# Designing a minibinder against a Campylobacter helveticus AAA family ATPase

Target ATPase, possibly a single domain: MIFIIGGESHTGKSLLAQNLLRKTSFPYLSLDLIKMGFVKLKNPPFKVDEDEKIANFFAPFLNNFIQSALENQQNYIIEGVYLRPKKLQKWLKNDECKILFFYFFLRRILNKIMR

Starting minibinder, 94 residues: MSEFEFDFDEDLIEALLDTSHQLAEELLGAPVKLTGVTVKKEKSEDGDVTTVTLDSEYEFEDDDDDDDDPPRKRRRIEVENQVDIFENNPAQRR

Computed backbone of the complex, before any changes:
Amino acid sequence: MIFIIGGESHTGKSLLAQNLLRKTSFPYLSLDLIKMGFVKLKNPPFKVDEDEKIANFFAPFLNNFIQSALENQQNYIIEGVYLRPKKLQKWLKNDECKILFFYFFLRRILNKIMR
Amino acid sequence: MSEFEFDFDEDLIEALLDTSHQLAEELLGAPVKLTGVTVKKEKSEDGDVTTVTLDSEYEFEDDDDDDDDPPRKRRRIEVENQVDIFENNPAQRR
């Protein structure tokens, strides 16, 4: 079983991934950490701010990772901003993959004017 | 309670609740108390996406010791967590 958690930066999806890790004990794989691993290589395949290039790099990387993980009956929580549903469509037909996009919205009611 | 067994719906809702609570406390820098929660599930027109929406209301006390007007410094925060679940095609699924 592989959870794939996408969403915008700073939406709290890493916190959701950590809470799912607590519930499931599935390994949590942060794409931001993996990105930094590639950026710090001697000859990096991309710079830290090349978002489109990073997304295009991660698409085949993730597809191959997910394929290998499922073949070995491994469980993962994969979380990041470079997750694009259109590039992961082949996994939508697999019952062992759940693709989730997380959003958090602050809606504040001003208590001063409740009167 | 089975700690080995992962129930997707139950565990997802609990994780969303815990996440919402933690985000509310981080935003405020103060402890909060859950005072209301609503969960709804909606399917897209083709059934390709299920959206789970968690609307939560929290209450916290403002530490302003000036209790002139108003004497109660209770404040409310409303938050919404949303998860879009990209479904396998329901017609294919088994």

The binder's third strand paired with the target strand spanning Ile99 to Arg107. Its first helix lay along the target helix bearing Leu15, Leu16, Asn19, Leu20 and Lys23.

Every structure and effect on binding described here came from computation rather than experiment. A script edited the parent, meaning the best design so far, to make each variant. Edited residues always belong to the binder, and the partners they touch to the target.

## The third strand and the terminal loops

The first variant had isoleucine in place of Phe60, which grazed Arg108, and asparagine in place of Phe86, which lay against Ile99 and Phe101. The pair was predicted to be harmless but no improvement, and the parent stayed. Ile60 had no lasting partner. Asn86 lost Phe101 but kept its backbone pairing with Ile99 and added a hydrogen bond there, perhaps offsetting the missing ring.

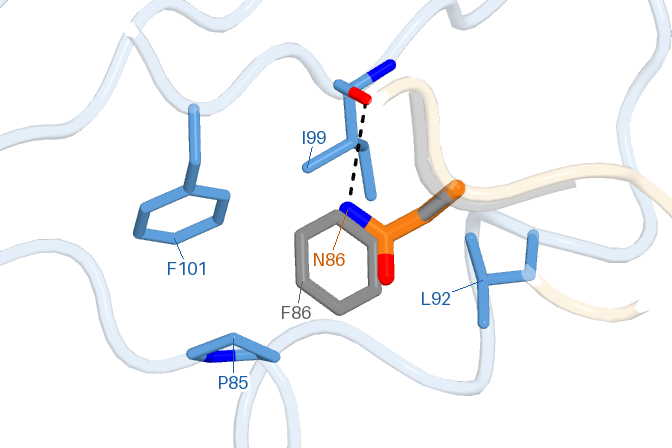
Asparagine in place of Phe86, with the old side chain gray, the new one orange, and target Pro85, Leu92, Ile99 and Phe101 blue. The close-ups each come from a single predicted structure, whose polar contacts are dashed; some don't hold up in repeat predictions, and the text doesn't count them.

Next came threonine in place of Phe6, a loop residue resting on Phe3 and Thr24. This was predicted to be helpful, and the variant became the parent. Thr6 made no persistent contact, so any benefit was probably indirect: binder Phe60 and Ile77 now reached target Ile109, and binder Asp84 reached target Tyr103.

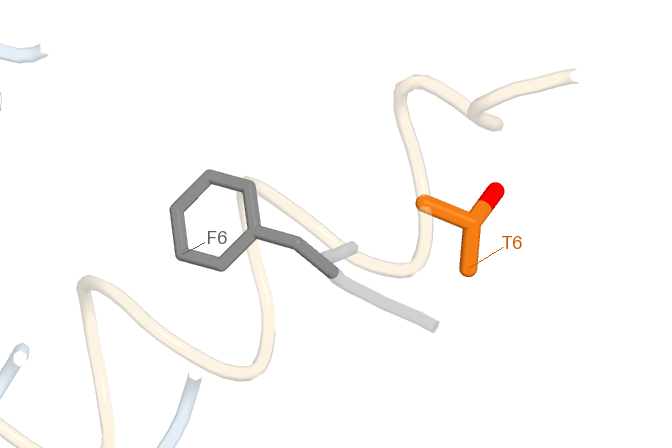
Threonine in place of Phe6, with the old binder overlaid on the new pose and no target residue near enough to draw.

Arginine then went in place of Ile77, a strand residue touching Leu106 and Ile109. The prediction was harmful. Arg77 found no stable partner, and the binder shifted. A long, charged side chain probably suited this hydrophobic patch, flanked by target arginines, poorly.

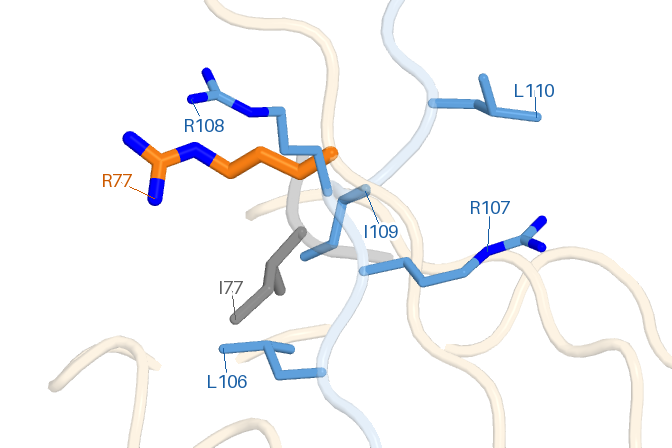
Arginine in place of Ile77, beside target Leu106 through Leu110.

Another variant combined alanine in place of Glu3, which had no regular contact, with valine in place of Ala15, which touched Asn19 and Leu20. Predicted to be helpful, both edits were carried forward. Ala3 settled against Lys23 and Thr24, Val15 added Lys23, and binder Phe4 now covered target Phe3, Leu20 and Thr24. Fuller nonpolar packing may explain the gain, though neither edit was tested alone.

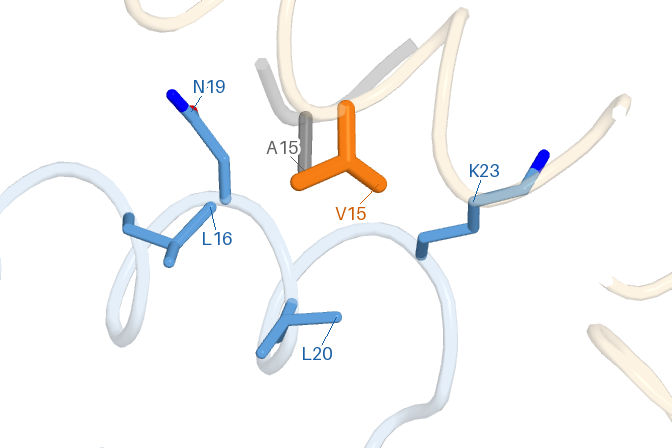
Valine in place of Ala15, among target Leu16, Asn19, Leu20 and Lys23.

Asparagine in place of Arg94 altered the C-terminal residue, which had no consistent partner. The edit was predicted to be harmless, changing little, and was not kept. Asn94 also stayed free, as might be expected outside the interface.

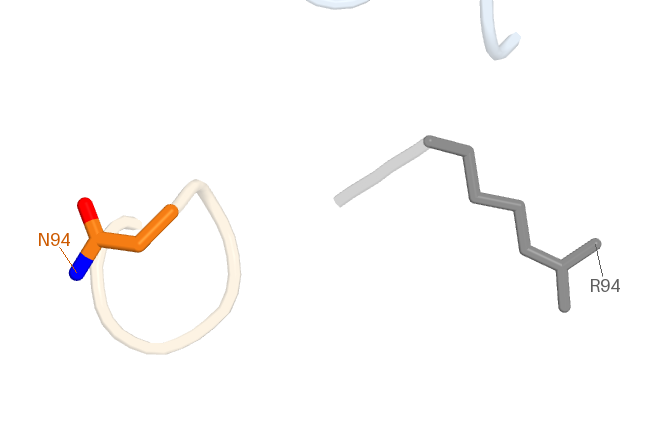
Asparagine in place of Arg94, with the old binder overlaid on the new pose and no target residue within drawing range.

## The helix face and the strand pairing

Leucine in place of the unengaged Met1 came with valine in place of Thr19, which touched Leu15, Leu16 and Phe102 and hydrogen-bonded to Asn19. Together they were predicted to be very harmful. No reliable binding arrangement emerged, so there were no new contacts to inspect. Valine resembles threonine in shape but lacks its hydroxyl, making the bond to target Asn19 a plausible, unproven loss.

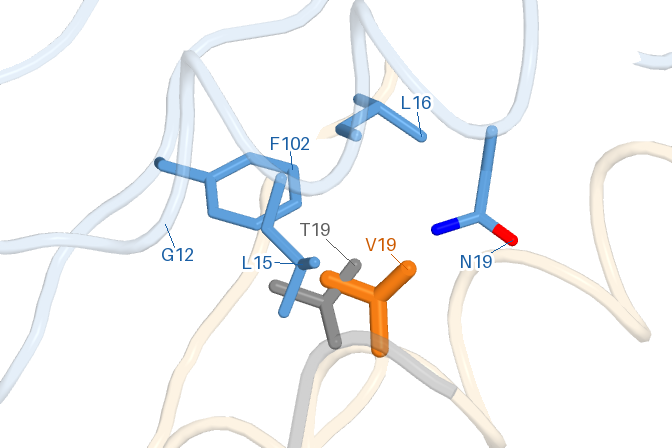
Valine in place of Thr19, with target Gly12, Leu15, Leu16, Asn19 and Phe102.

The next edits were methionine in place of Gln82, which paired with and leaned on Tyr103, and glycine in place of the free Arg94. The predicted effect was strongly harmful. Met82 kept the backbone bond but packed against Phe105 instead, while Gly94 remained unengaged. Since position 94 had tolerated asparagine, methionine was the likelier cause, although glycine's flexibility could have contributed.

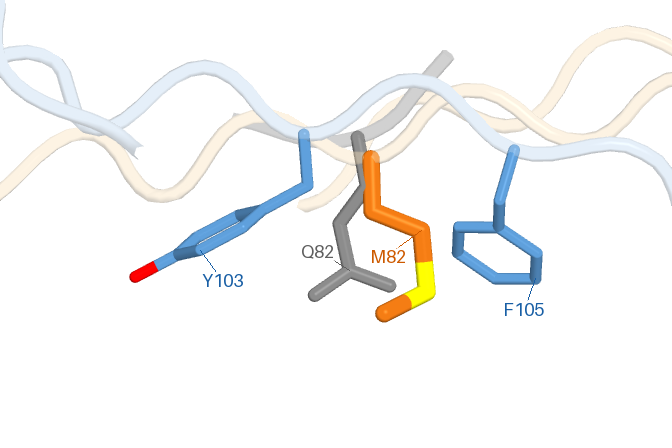
Methionine in place of Gln82, next to target Tyr103 and Phe105.

Glutamine in place of Arg75, which hydrogen-bonded to Asn111, accompanied aspartate in place of Glu80, which paired with Phe105 and touched Arg107. This variant was predicted to be harmful. Asp80 kept those contacts and gained a salt bridge to Arg107, but Gln75 traded its hydrogen bond for contact with Ile109, and binder Ile77 lost target Leu106. The losses apparently outweighed the new charge pair.

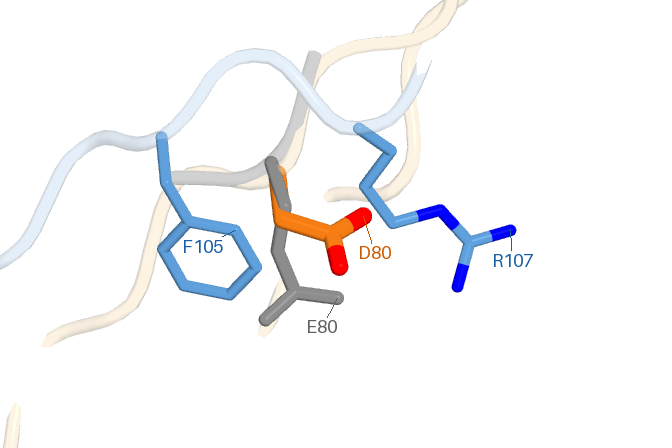
Aspartate in place of Glu80, facing target Phe105 and Arg107.

On the helix, tryptophan went in place of Phe8, which contacted Phe3 and Lys98, and threonine in place of Val15, which contacted Asn19, Leu20 and Lys23. The combination was predicted to be severely harmful. Trp8 exchanged Phe3 for Leu100, Thr15 exchanged Lys23 for Leu16, and binder Asp11 lost its salt bridge to target Lys23. Either the larger ring or the added polarity may have unsettled the helix.

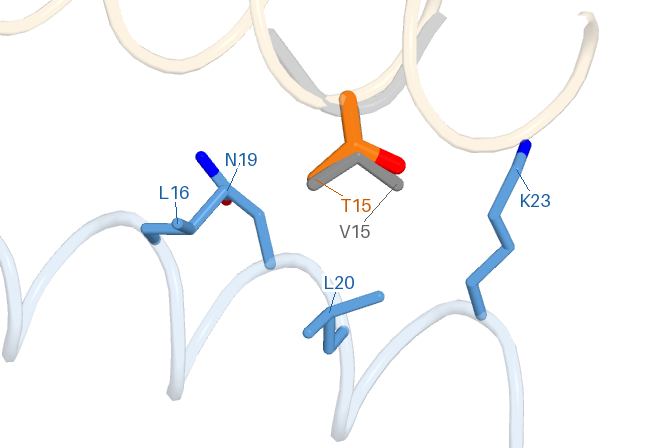
Threonine in place of Val15, with target Leu16, Asn19, Leu20 and Lys23.

Leucine in place of Phe8, again the partner of Phe3 and Lys98, was paired with glutamate in place of Asp55, which only brushed Arg107. These edits were predicted to be very harmful. Leu8 kept both partners and Glu55 had no lasting one. Such modest contact changes did not explain so large a decline.

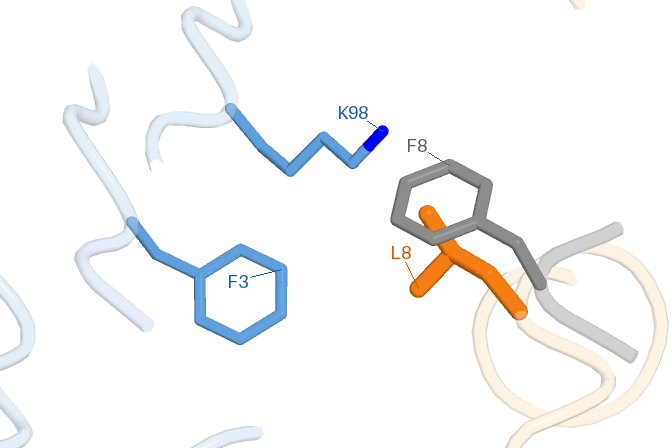
Leucine in place of Phe8, near target Phe3 and Lys98.

Arginine in place of Ile77, still touching Leu106 and Ile109, was tried again on the updated parent. This time it was predicted to be strongly harmful. The binder shifted, and Arg77 lay against the like-charged Arg108. Both attempts removed the same hydrophobic contacts, suggesting a shared cause, with repulsion perhaps adding to it here.

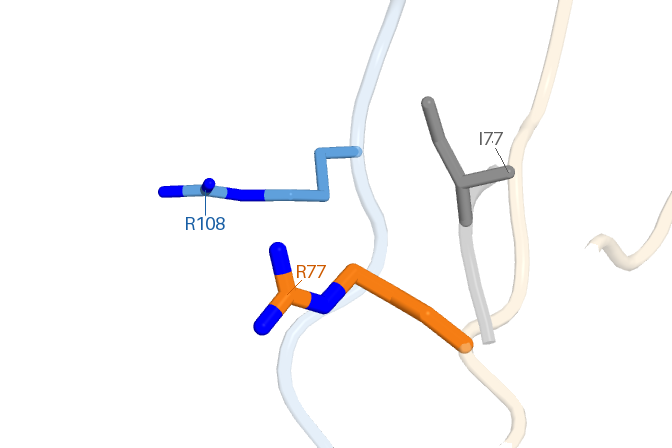
Arginine in place of Ile77, near target Arg108, with the old binder overlaid on the new pose.

## Along the length of the helix

One variant carried tyrosine in place of Leu12 and tyrosine in place of Glu26, residues that skimmed Leu100 and Leu15 respectively. The pair was predicted to be highly harmful. Tyr12 packed against Leu100, but Tyr26 found no partner, and binder Ala3, Phe60 and Arg75 lost contacts. The bulky rings may have disturbed the overall fit.

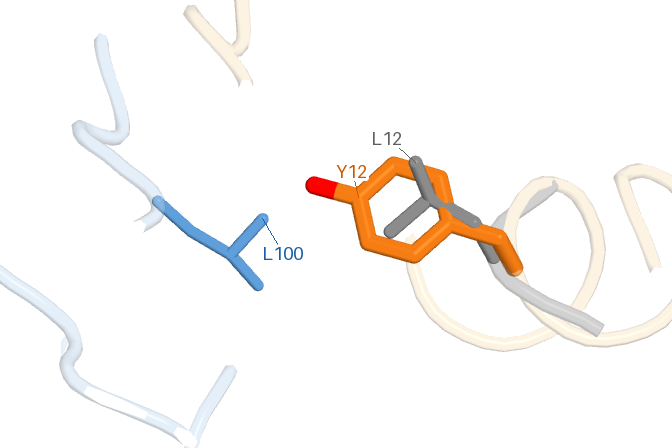
Tyrosine in place of Leu12, beside target Leu100.

Tryptophan in place of Val15, which sat on Asn19, Leu20 and Lys23, came with tryptophan in place of Arg74, which lightly touched Asn111 through Ile113. The prediction was severely harmful. Trp15 added Leu16 and Trp74 formed a backbone bond with Lys112, but binder Ala3 and Asp11 lost packing against target Lys23. Trp15 may have crowded out its neighbors.

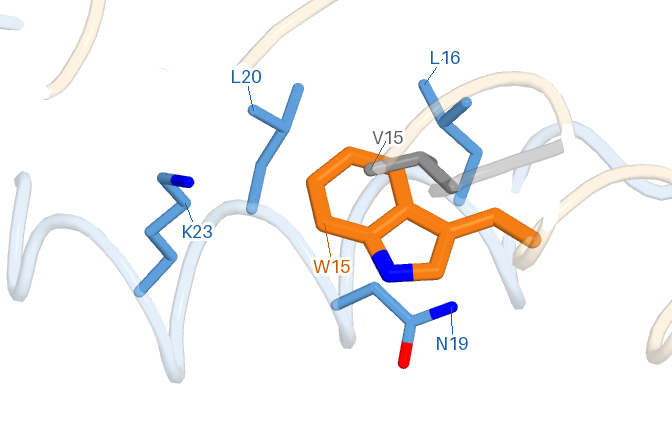
Tryptophan in place of Val15, against target Leu16, Asn19, Leu20 and Lys23.

Aspartate in place of Leu27, which rested on Leu106, was combined with lysine in place of the loosely engaged Arg74. This was predicted to be very harmful. Asp27 stayed against Leu106 and formed a salt bridge with Arg108, while Lys74 merely grazed Asn111. Holding a charge against leucine may have cost more than the bridge returned.

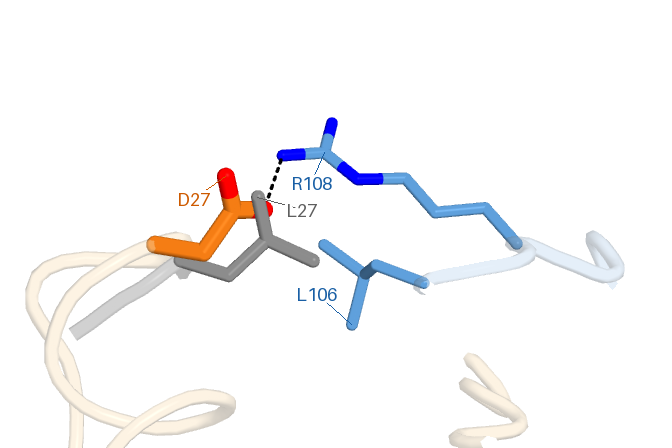
Aspartate in place of Leu27, with target Leu106 and Arg108.

## The hydrophobic faces of the target strand

Tyrosine went in place of Phe86, which contacted Pro85, Ile99 and Phe101. The edit was predicted to be harmful. Tyr86 retained the backbone pairing but swapped packing on Ile99 for Leu92. Since the smaller, polar asparagine had been tolerated in an earlier pair of edits, added length seemed a likelier problem than polarity.

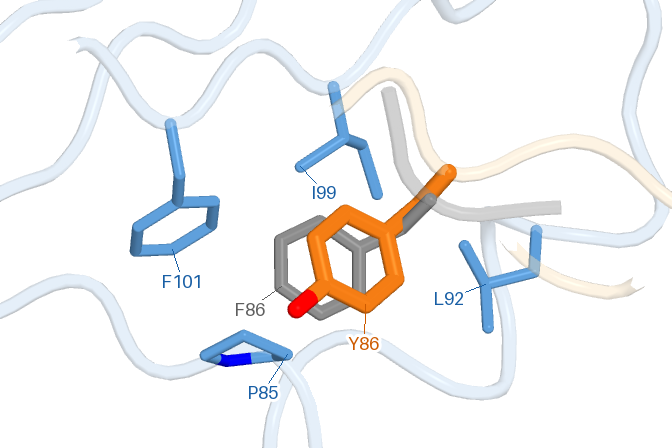
Tyrosine in place of Phe86, among target Pro85, Leu92, Ile99 and Phe101.

Phenylalanine in place of Val83, the partner of Leu100, was predicted to be strongly harmful. Phe83 lay against Phe102 instead, and binder Ile77 and Glu80 lost packing farther along the strand. The ring was probably too large for the space valine had filled.

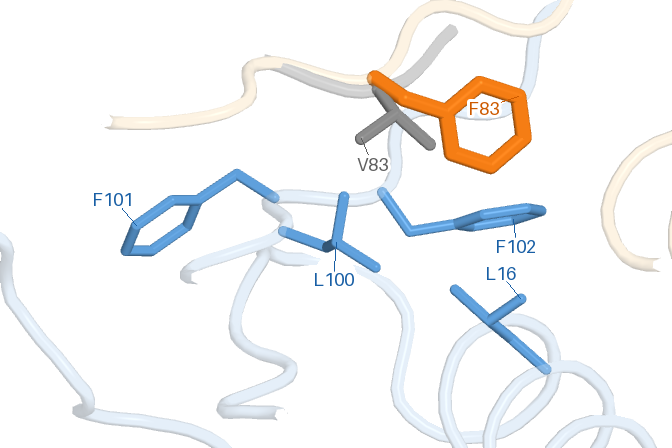
Phenylalanine in place of Val83, with target Leu16, Leu100, Phe101 and Phe102.

Glycine in place of Leu23, which nestled among Gly12, Leu15, Phe102 and Phe104, accompanied valine in place of Ile85, which touched Leu100. The variant was predicted to be harmful. Val85 kept its partner, but Gly23 hardly reached Leu15 and Phe104. Glycine likely left a cavity and may also have weakened the helix.

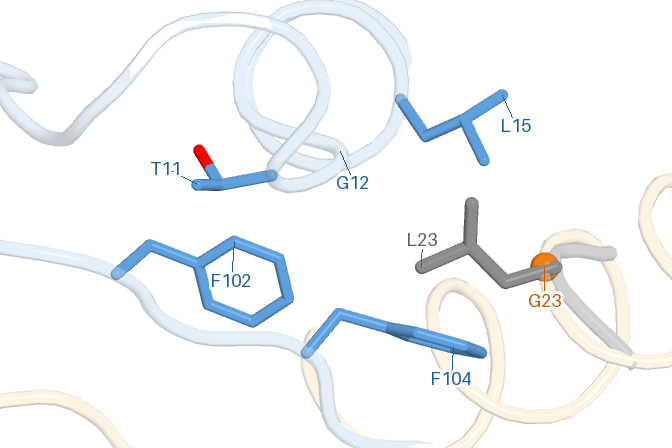
Glycine in place of Leu23, near target Thr11, Gly12, Leu15, Phe102 and Phe104.

## The interface as a whole

The best design had alanine in place of Glu3, threonine in place of Phe6 and valine in place of Ala15. It was predicted to bind better than the start, with a confidently modelled interface.

Best design: MSAFETDFDEDLIEVLLDTSHQLAEELLGAPVKLTGVTVKKEKSEDGDVTTVTLDSEYEFEDDDDDDDDPPRKRRRIEVENQVDIFENNPAQRR

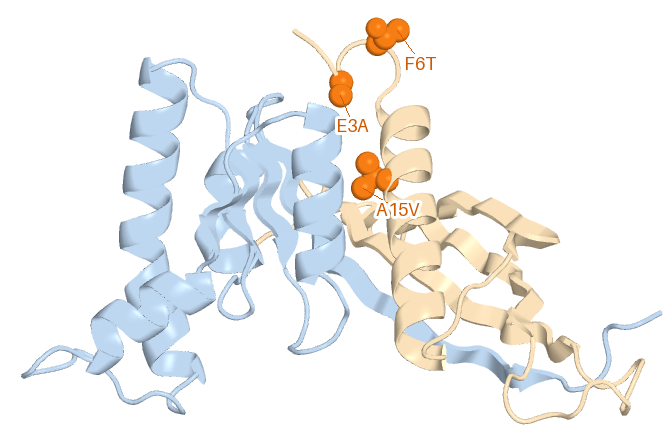
The whole final complex, with the target pale blue, the binder pale orange and side chains differing from the start as orange spheres.

The predictions favored a binder strand paired with the target's backbone from Ile99 to Leu110, carrying branched hydrophobic residues: binder Ile77 against target Leu106 and Ile109, and binder Val83 against target Leu100. Binder position 86 did better with phenylalanine than tyrosine.

Along the binder helix, they favored Phe8, a compact nonpolar residue at 15, a hydrogen-bonding Thr19, leucines at 23 and 27, and acidic Asp11 and Glu14 facing target Lys23. In the preceding loop, small residues at 3 and 6 went with Phe4 covering target Phe3 and Leu20. Many of these preferences rested on paired edits and remained tentative.

The predictions argued against charges beside target Leu106, oversized rings at tight positions such as binder 15 and 83, and giving up hydrophobic packing for a new salt bridge.